Editing an antibody against a Pseudoalteromonas DUF4144 protein

The target is a DUF4144 family protein from an unclassified Pseudoalteromonas, or possibly one domain of it: MAKKPYPRLLVLDQSIEFIDSEETFNDSLHGLDEATKRDTFYILEDGQCFDLAGNKVTTLGMAELTALVQQQLIAEGQCCVSKLQLQDVSQAFSLLSEWA

The starting antibody Fv has a heavy chain (HC) and a light chain (LC), each numbered sequentially: VH: EVQLVESGAEVKKPGASVKVSCKASGYTYRVDIIHWVRQAPGQRLEWMGWIIVNIGDTKYSQKFQDRVTITRDTSASTAYMELSSLRSEDTAIYYCARNGSARTPSGKRPRGVMFAYWGQGTLVTVSS VL: QSALTQPASVSGSPGQSITISCTGTSSNIGYSNYVSWFQQHPGKAPKLMLYDVSKRPSGVSSRFSGSKSGNTASLTISGLQAEDEADYYCSSDTGDGLMVFGGGTKLTVL

Here is the predicted structure of the unmutated complex.
């Protein structure tokens, strides 16, 4: 089976965002400079990571993914996640989606 | 319209267990957290624990951690609190409370709001 | 186990302002910006009046305001009205993900 291109998690400037469509993905990347684009990558549901050119890059460890998710949710005013430890990538998708 | 509807009043004997349900409706926030808080007659509010409905993760008050279990059924949009080894001191109203969200000045992403919505409360009476 | 300390009761006359204190420790009030305040009328569930120390949910009167200094949070109600007579509770999180409530304050409007 071909891999689903969405949903994905976009990692941009130390933030992480749930993206459910190509339109939303392109909107999130609009106006970025080249240095920022080089450091930007996305994560598929199976945990594989890709740069914006579509090249496979090193996958994140759970500690790094947990830190990104915690930081995002704390910035959104959610207090109860400071001791969260993600067990897998699917939990990141669940916590960052608008509706599961 | 966010609503939390709890199960009906219970009368229990010492040593029994009780399981209270909290059916939630409506959108709140993408990290869906439900708390359980009890209030004995004439007494203060006591926090018992929370569950992150999205992933099933829980946290319990040290006072209750040996006797309380919080679970959820995402298909039914329902959280449960089970308290075991009941004593007369457990006679109380048991509330569920749900985090919500509010718009930010930037307008782009809503902000979490702790304890935004409350159920009507479930009276549990423990008598011998 | 630990409760935040509130006065047992406060009173005021219609039109006056009153302040209810909520004192904790550096591990809760002093640590956290997630301080909430609740109003509870007899026989009813608590209602959220303030969150994040000082923010009002939609539909809550601007007569309700909040602040925090050190380990003490404060709820101020200006222009007291008879309907403000109720029990008031504060809450805070801790760094361990636990929540704690204050002992409650009965507000009487005379």

All structures and effects described here come from a predictive model, and real binding may differ.

What happens with HC Met114→Gln, in CDR-H3, where the methionine rests against Cys79 in a target loop? The mutant is predicted to bind more tightly and becomes the running best. Glutamine keeps that contact and adds a hydrogen bond to the backbone of target Gly77. Its amide probably helps by offering the loop a polar partner at about methionine's reach.

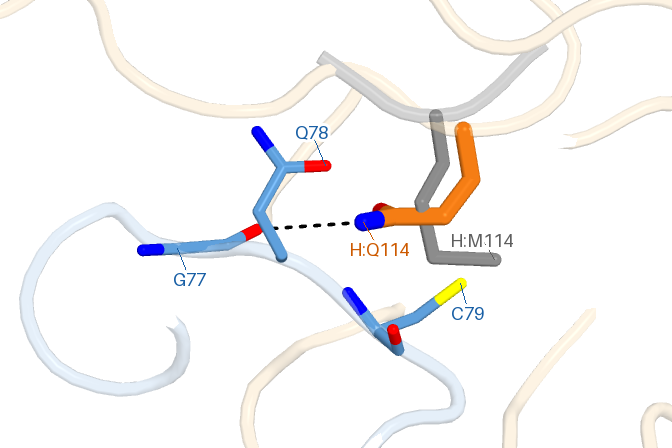
HC Met114→Gln beside target Gly77, Gln78 and Cys79, with the old side chain gray, the new one orange and target residues blue. These views use one predicted model apiece and draw its polar contacts as dashes; a bond that most other predictions lack is treated as absent in the text.

Now what about HC Asn54→Gln, LC Tyr34→Phe and LC Gly95→Ser together? The CDR-H2 asparagine hydrogen-bonds to target Ser94 and touches Leu95. The CDR-L1 tyrosine covers target Gly77 to Cys79, bonding to Gln78's backbone, and the CDR-L3 glycine grazes target Ser82 and Lys83.

Predicted affinity is higher, and all three edits carry forward. HC Gln54 gives up its bonds, while LC Phe34 trades the hydrogen bond for contact with target Ile74, and the backbone of LC Ser95 bonds to target Ser82. Other binder residues gain contact with target Cys80, Lys83 and Leu84. Broader coverage of the loop may explain the gain, though no single edit can claim it.

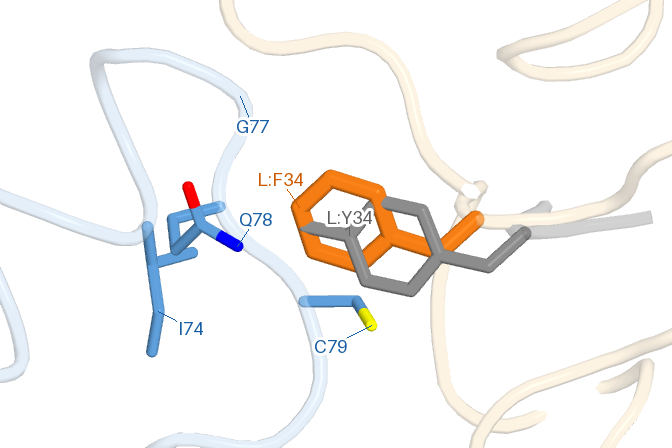
LC Tyr34→Phe with target Ile74, Gly77, Gln78 and Cys79.

How does HC Tyr29→Ser fare, given that this CDR-H1 tyrosine hydrogen-bonds to the side chain and backbone of target Glu76? Predicted affinity is about the same, and the running best stays. Serine loses those bonds and touches target Trp99 instead. The bonds seem dispensable, perhaps because binder arginines also engage that glutamate.

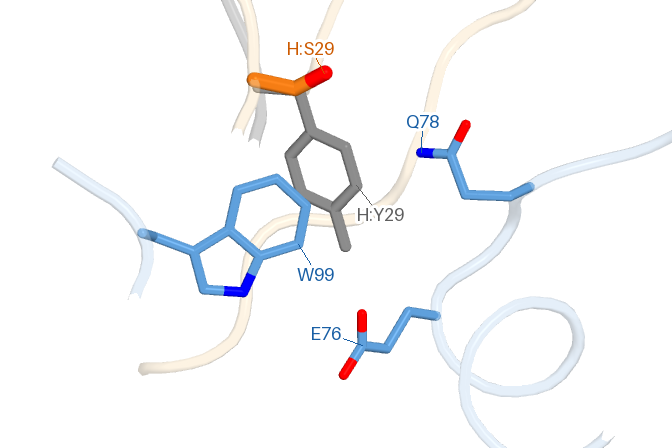
HC Tyr29→Ser with target Glu76, Gln78 and Trp99.

What follows from HC Asp57→Asn, HC Asn99→Leu and LC Phe34→Gln? The CDR-H2 aspartate touches target Leu84, the CDR-H3 asparagine brushes target Gln78, and the phenylalanine spans target Ile74 and Gly77 to Cys79. This mutant is predicted to bind far more weakly and is dropped. No reliable complex emerges, so its contacts cannot be read. Losing the broad aromatic face is a plausible cause, but the edits are not separated.

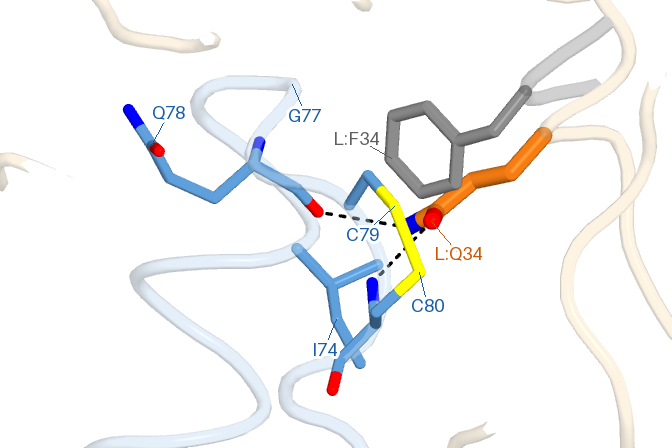
LC Phe34→Gln with target Ile74 and Gly77 to Cys80.

Suppose the edit is HC Gln114→Pro, where glutamine bonds to target Gly77 and Gln78 and lies against Cys79: which way does it go? The predicted effect is negative, so glutamine stays. Proline retains only the Cys79 contact, and CDR-H1 loses interactions with target Glu76 and Leu96. Like methionine, proline has no side-chain donor, and its ring may also distort CDR-H3.

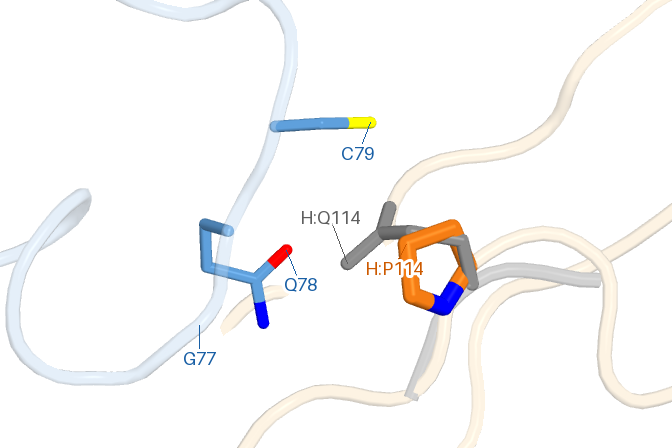
HC Gln114→Pro with target Gly77, Gln78 and Cys79.

What do HC Tyr27→Ile, HC Asp57→Ile and LC Ser95→Gln do? The CDR-H1 tyrosine touches target Ala100, the aspartate meets target Leu84, and the serine's backbone bonds to target Ser82. Predicted binding is essentially unchanged, and none is kept. HC Ile27 has no lasting contact, HC Ile57 still meets Leu84, and contacts with target Leu96 and Lys83 fade. LC Gln95 preserves the Ser82 bond, presumably because it needs only the main chain.

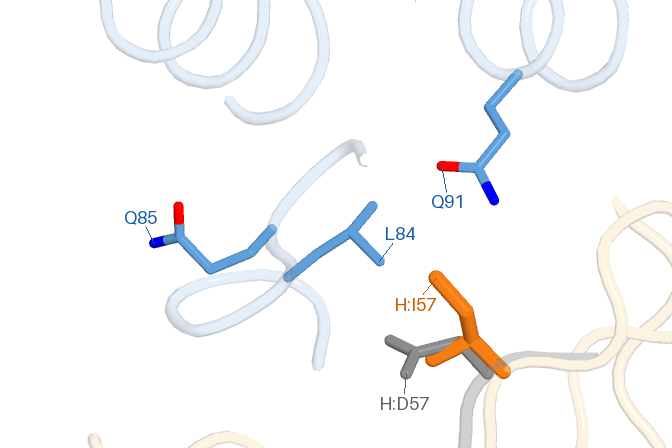
HC Asp57→Ile with target Leu84, Gln85 and Gln91.

And HC Phe115→Gly with LC Phe34→Tyr and LC Asp96→Ser? HC Phe115, in CDR-H3, has no stable target contact, LC Phe34 covers target Ile74 and Gly77 to Cys79, and LC Asp96, in CDR-L3, skims target Ser82 and Lys83. Predicted affinity is much lower, and the mutant is set aside. The model cannot place it with confidence. Since the starting design docks with LC Tyr34, the combination may be at fault, but contacts offer no explanation.

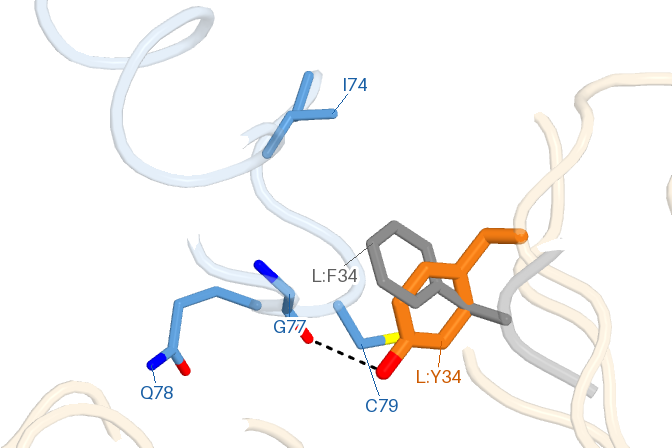
LC Phe34→Tyr with target Ile74, Gly77, Gln78 and Cys79.

What comes of HC Arg111→Lys, in CDR-H3? The arginine bonds to the backbone of target Ala75, near the end of a helix, and lies along Glu76 and Gly77. The mutant is predicted to bind more weakly, so arginine remains. Lysine keeps only the Gly77 contact. LC Tyr31 gains a bond to target Ser82, but HC Arg109 loses a salt bridge to target Glu98. As both residues are positive, arginine's reach and flat, bond-donating tip probably matter beyond charge.

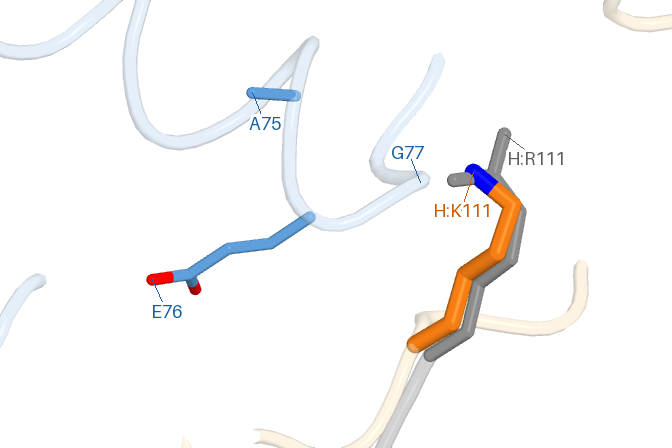
HC Arg111→Lys with target Ala75, Glu76 and Gly77.

Where do HC Tyr27→Gly, HC Arg30→Asn and LC Phe34→Glu lead? The tyrosine touches target Ala100. The CDR-H1 arginine forms a salt bridge with target Glu76 and bonds to Leu96's backbone, while the phenylalanine covers target Ile74 and Gly77 to Cys79. The predicted effect is strongly negative, and the edits are discarded. No dependable pose remains. Removing a salt bridge while putting a charge against an uncharged patch could account for this, though their shares are unknown.

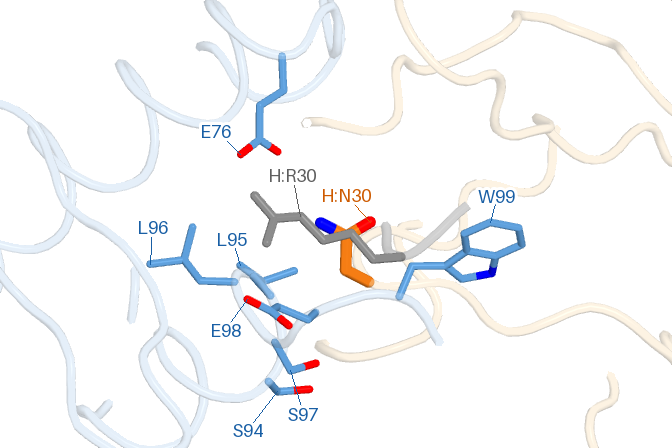
HC Arg30→Asn with target Glu76 and Ser94 to Trp99.

How about HC Asn99→Tyr, HC Arg109→Asn and LC Ser95→Lys? The asparagine grazes target Gln78, the CDR-H3 arginine forms salt bridges with target Glu76 and Glu98, and the serine's backbone bonds to target Ser82. Predicted affinity holds roughly level, leaving the running best in place. HC Tyr99 makes no consistent contact, HC Asn109 only brushes target Ala75 and Glu76, and LC Lys95 keeps the backbone bond. New CDR-L3 bonds to target Cys80 and Ser82 may offset the lost salt bridges and lost contacts with Lys83 and Leu84.

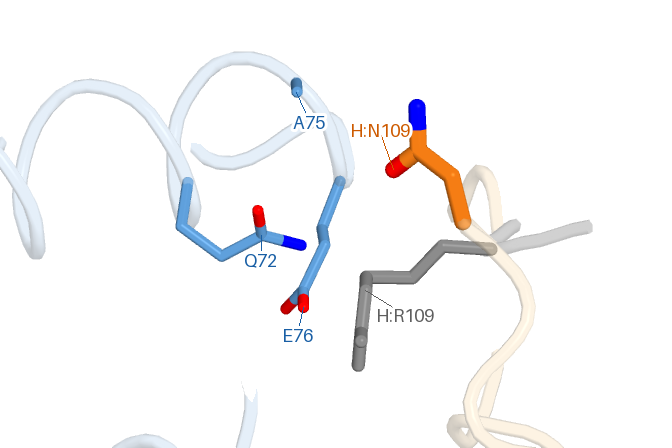
HC Arg109→Asn with target Gln72, Ala75 and Glu76, the old binder superimposed on the new pose.

What would HC Asp57→Tyr do alone, where aspartate simply touches target Leu84? Predicted affinity is higher, making this the running best. Tyrosine lies against Leu84 and hydrogen-bonds to the backbone of target Lys83, while HC Arg30 gains a bond to target Leu95's backbone. A ring for the leucine and a hydroxyl for the backbone likely suit this spot. Isoleucine, which brought no predicted gain in its combination, supplies only the nonpolar part.

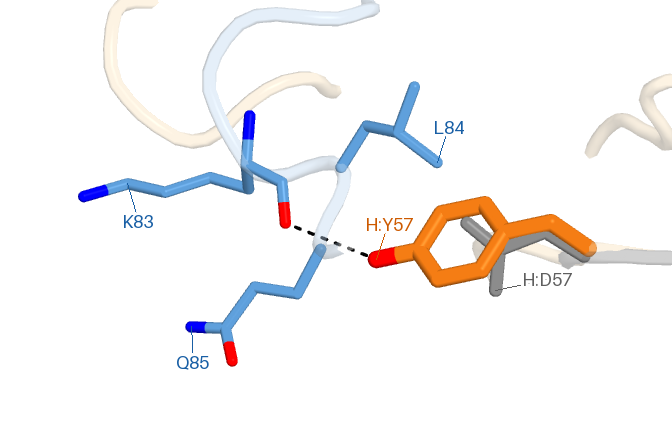
HC Asp57→Tyr with target Lys83, Leu84 and Gln85.

What is the effect of HC Val31→Trp, HC Gln114→Trp and LC Phe34→Tyr? The CDR-H1 valine meets target Gln78, the glutamine meets target Cys79, and the phenylalanine touches both, plus Ile74 and Gly77. The mutant is predicted to bind much more weakly and goes no further. Its docking is too uncertain to interpret. All three edits add bulk around one stretch of loop, so crowding is a reasonable guess.

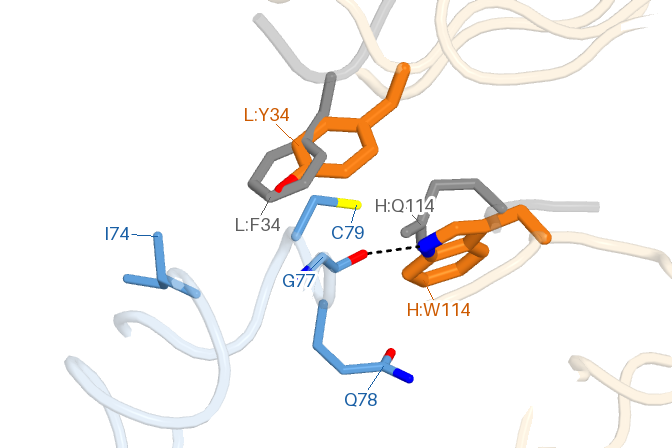
LC Phe34→Tyr and HC Gln114→Trp with target Ile74, Gly77, Gln78 and Cys79.

What about HC Tyr29→Glu, HC Gln54→Asn and HC Lys59→Arg? The tyrosine bonds to target Glu76, the glutamine grazes target Ser94, and the CDR-H2 lysine touches target Lys83. The predicted effect is positive, and all three join the running best. HC Glu29 has no persistent contact, HC Asn54 skims target Ser94 and Leu95, and HC Arg59 still meets Lys83. HC Tyr57 adds a bond to target Leu84's backbone, while HC Tyr27 leaves target Trp99. A better-seated CDR-H2 may be responsible, but the edited residues' own contacts explain little.

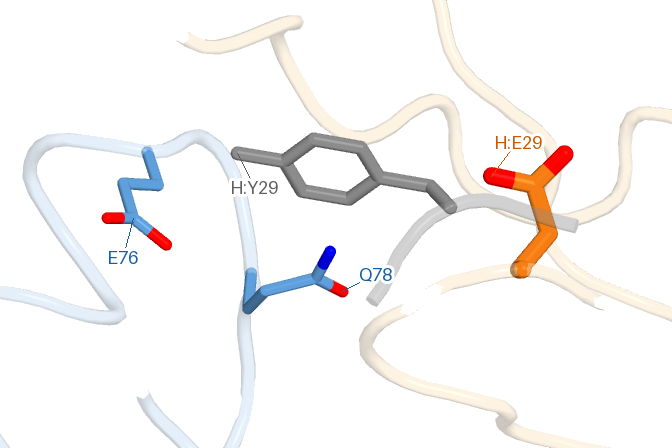
HC Tyr29→Glu with target Glu76 and Gln78.

How do HC Ile34→Val, HC Tyr57→Asp and HC Phe115→Gly combine? Neither the CDR-H1 isoleucine nor the phenylalanine holds the target, while the tyrosine rests on target Leu84 and bonds to the backbone there and at Lys83. Predicted affinity barely moves, and the running best stands. The smaller residues at HC 34 and 115 also make no steady contact. HC Asp57 shifts to target Gln85, HC Trp50 and Ile52 take over Leu84, and CDR-L3 loses its bonds to target Ser82. This rearrangement may compensate for the missing tyrosine.

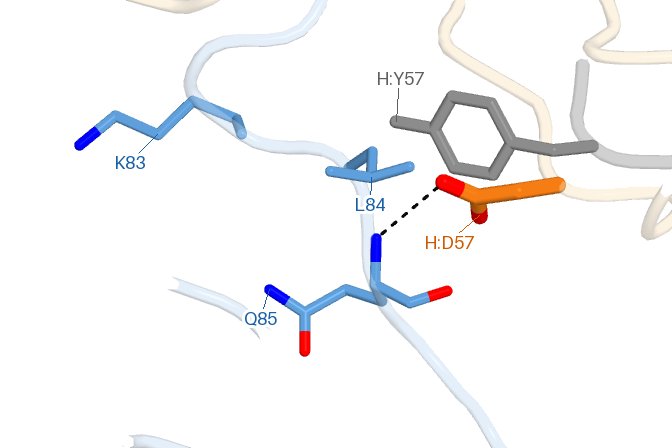
HC Tyr57→Asp with target Lys83, Leu84 and Gln85.

What if HC Tyr57→Asp comes with HC Arg59→Lys and HC Thr104→Asp? The tyrosine engages target Lys83 and Leu84, the arginine touches Lys83, and the CDR-H3 threonine has no regular target partner. Predicted affinity is lower, so the mutant is left behind. HC Lys59 keeps its contact and HC Asp104 finds none. HC Asp57 touches Leu84 without the backbone bonds, a likely cost, and LC Gly97 loses its bond to target Ser82.

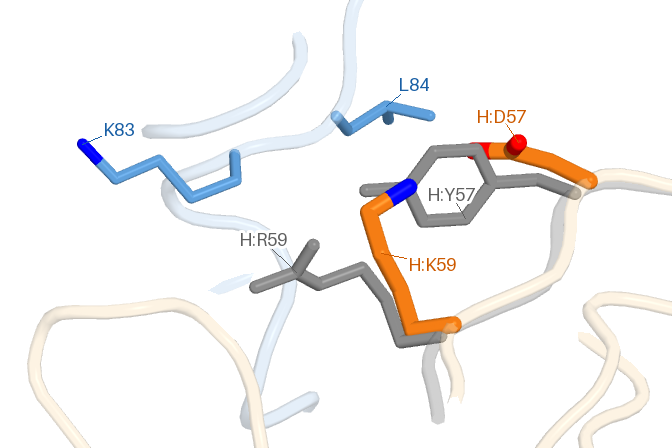
HC Tyr57→Asp and HC Arg59→Lys with target Lys83 and Leu84.

And what does HC Tyr57→Asp do by itself, replacing the residue that bonds to the backbone of target Lys83 and Leu84? It is predicted to bind more weakly, and tyrosine stays. Aspartate touches Leu84 but loses the bonds. This isolates tyrosine's contribution and suggests that the earlier level result depended on the accompanying edits.

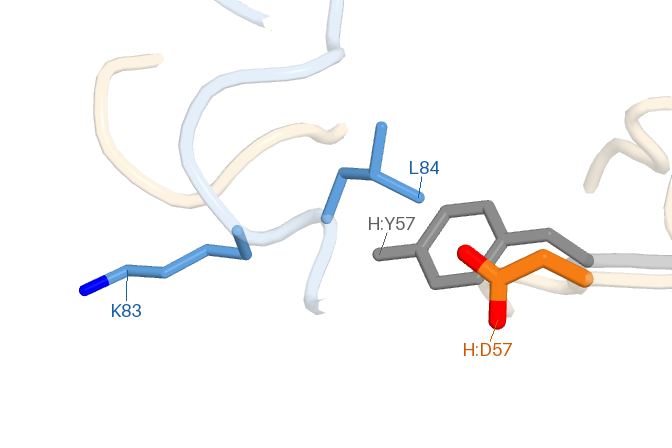
HC Tyr57→Asp with target Lys83 and Leu84.

The best design overall carries HC Tyr29→Glu, Asp57→Tyr, Lys59→Arg and Met114→Gln, plus LC Tyr34→Phe and Gly95→Ser, with HC Asn54 restored. It has a confidently modelled interface and is predicted to bind far more tightly than the start: VH: EVQLVESGAEVKKPGASVKVSCKASGYTERVDIIHWVRQAPGQRLEWMGWIIVNIGYTRYSQKFQDRVTITRDTSASTAYMELSSLRSEDTAIYYCARNGSARTPSGKRPRGVQFAYWGQGTLVTVSS VL: QSALTQPASVSGSPGQSITISCTGTSSNIGYSNFVSWFQQHPGKAPKLMLYDVSKRPSGVSSRFSGSKSGNTASLTISGLQAEDEADYYCSSDTSDGLMVFGGGTKLTVL

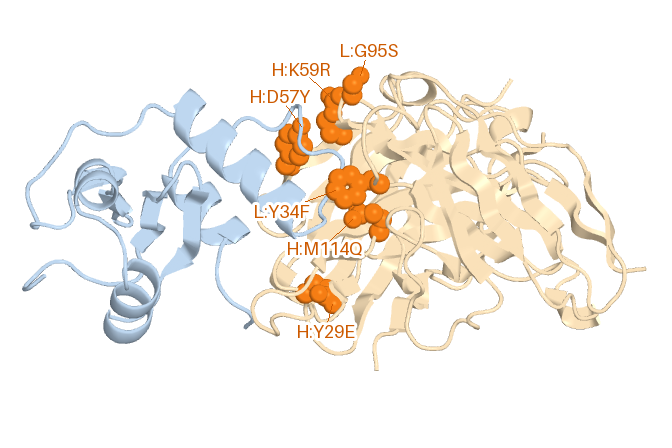
The whole final complex, with the target pale blue, the binder pale orange and side chains that differ from the start as orange spheres.

So what does this target want? The predictions favor a binder that follows its loop from Gly77 to Leu84 and hydrogen-bonds to the backbone. Single edits support glutamine at HC 114 for target Gly77, tyrosine at HC 57 for target Lys83 and Leu84, and arginine at HC 111 for target Ala75. With less direct evidence, they favor HC Arg30 against target Glu76, LC Phe34 over target Ile74 and Gly77 to Cys79, and a CDR-L3 backbone within reach of target Ser82. Nonpolar HC Val31, Trp50 and Ile55 complete the modelled fit around target Cys80 and Leu95, while HC 29 and LC 95 appear tolerant of different side chains.

The predictions disfavor proline at HC 114, lysine at HC 111 and, in most settings tried, aspartate at HC 57. Added bulk around target Gln78 and Cys79 and replacement of LC Phe34 also look best avoided, though those large predicted losses all come from combined edits.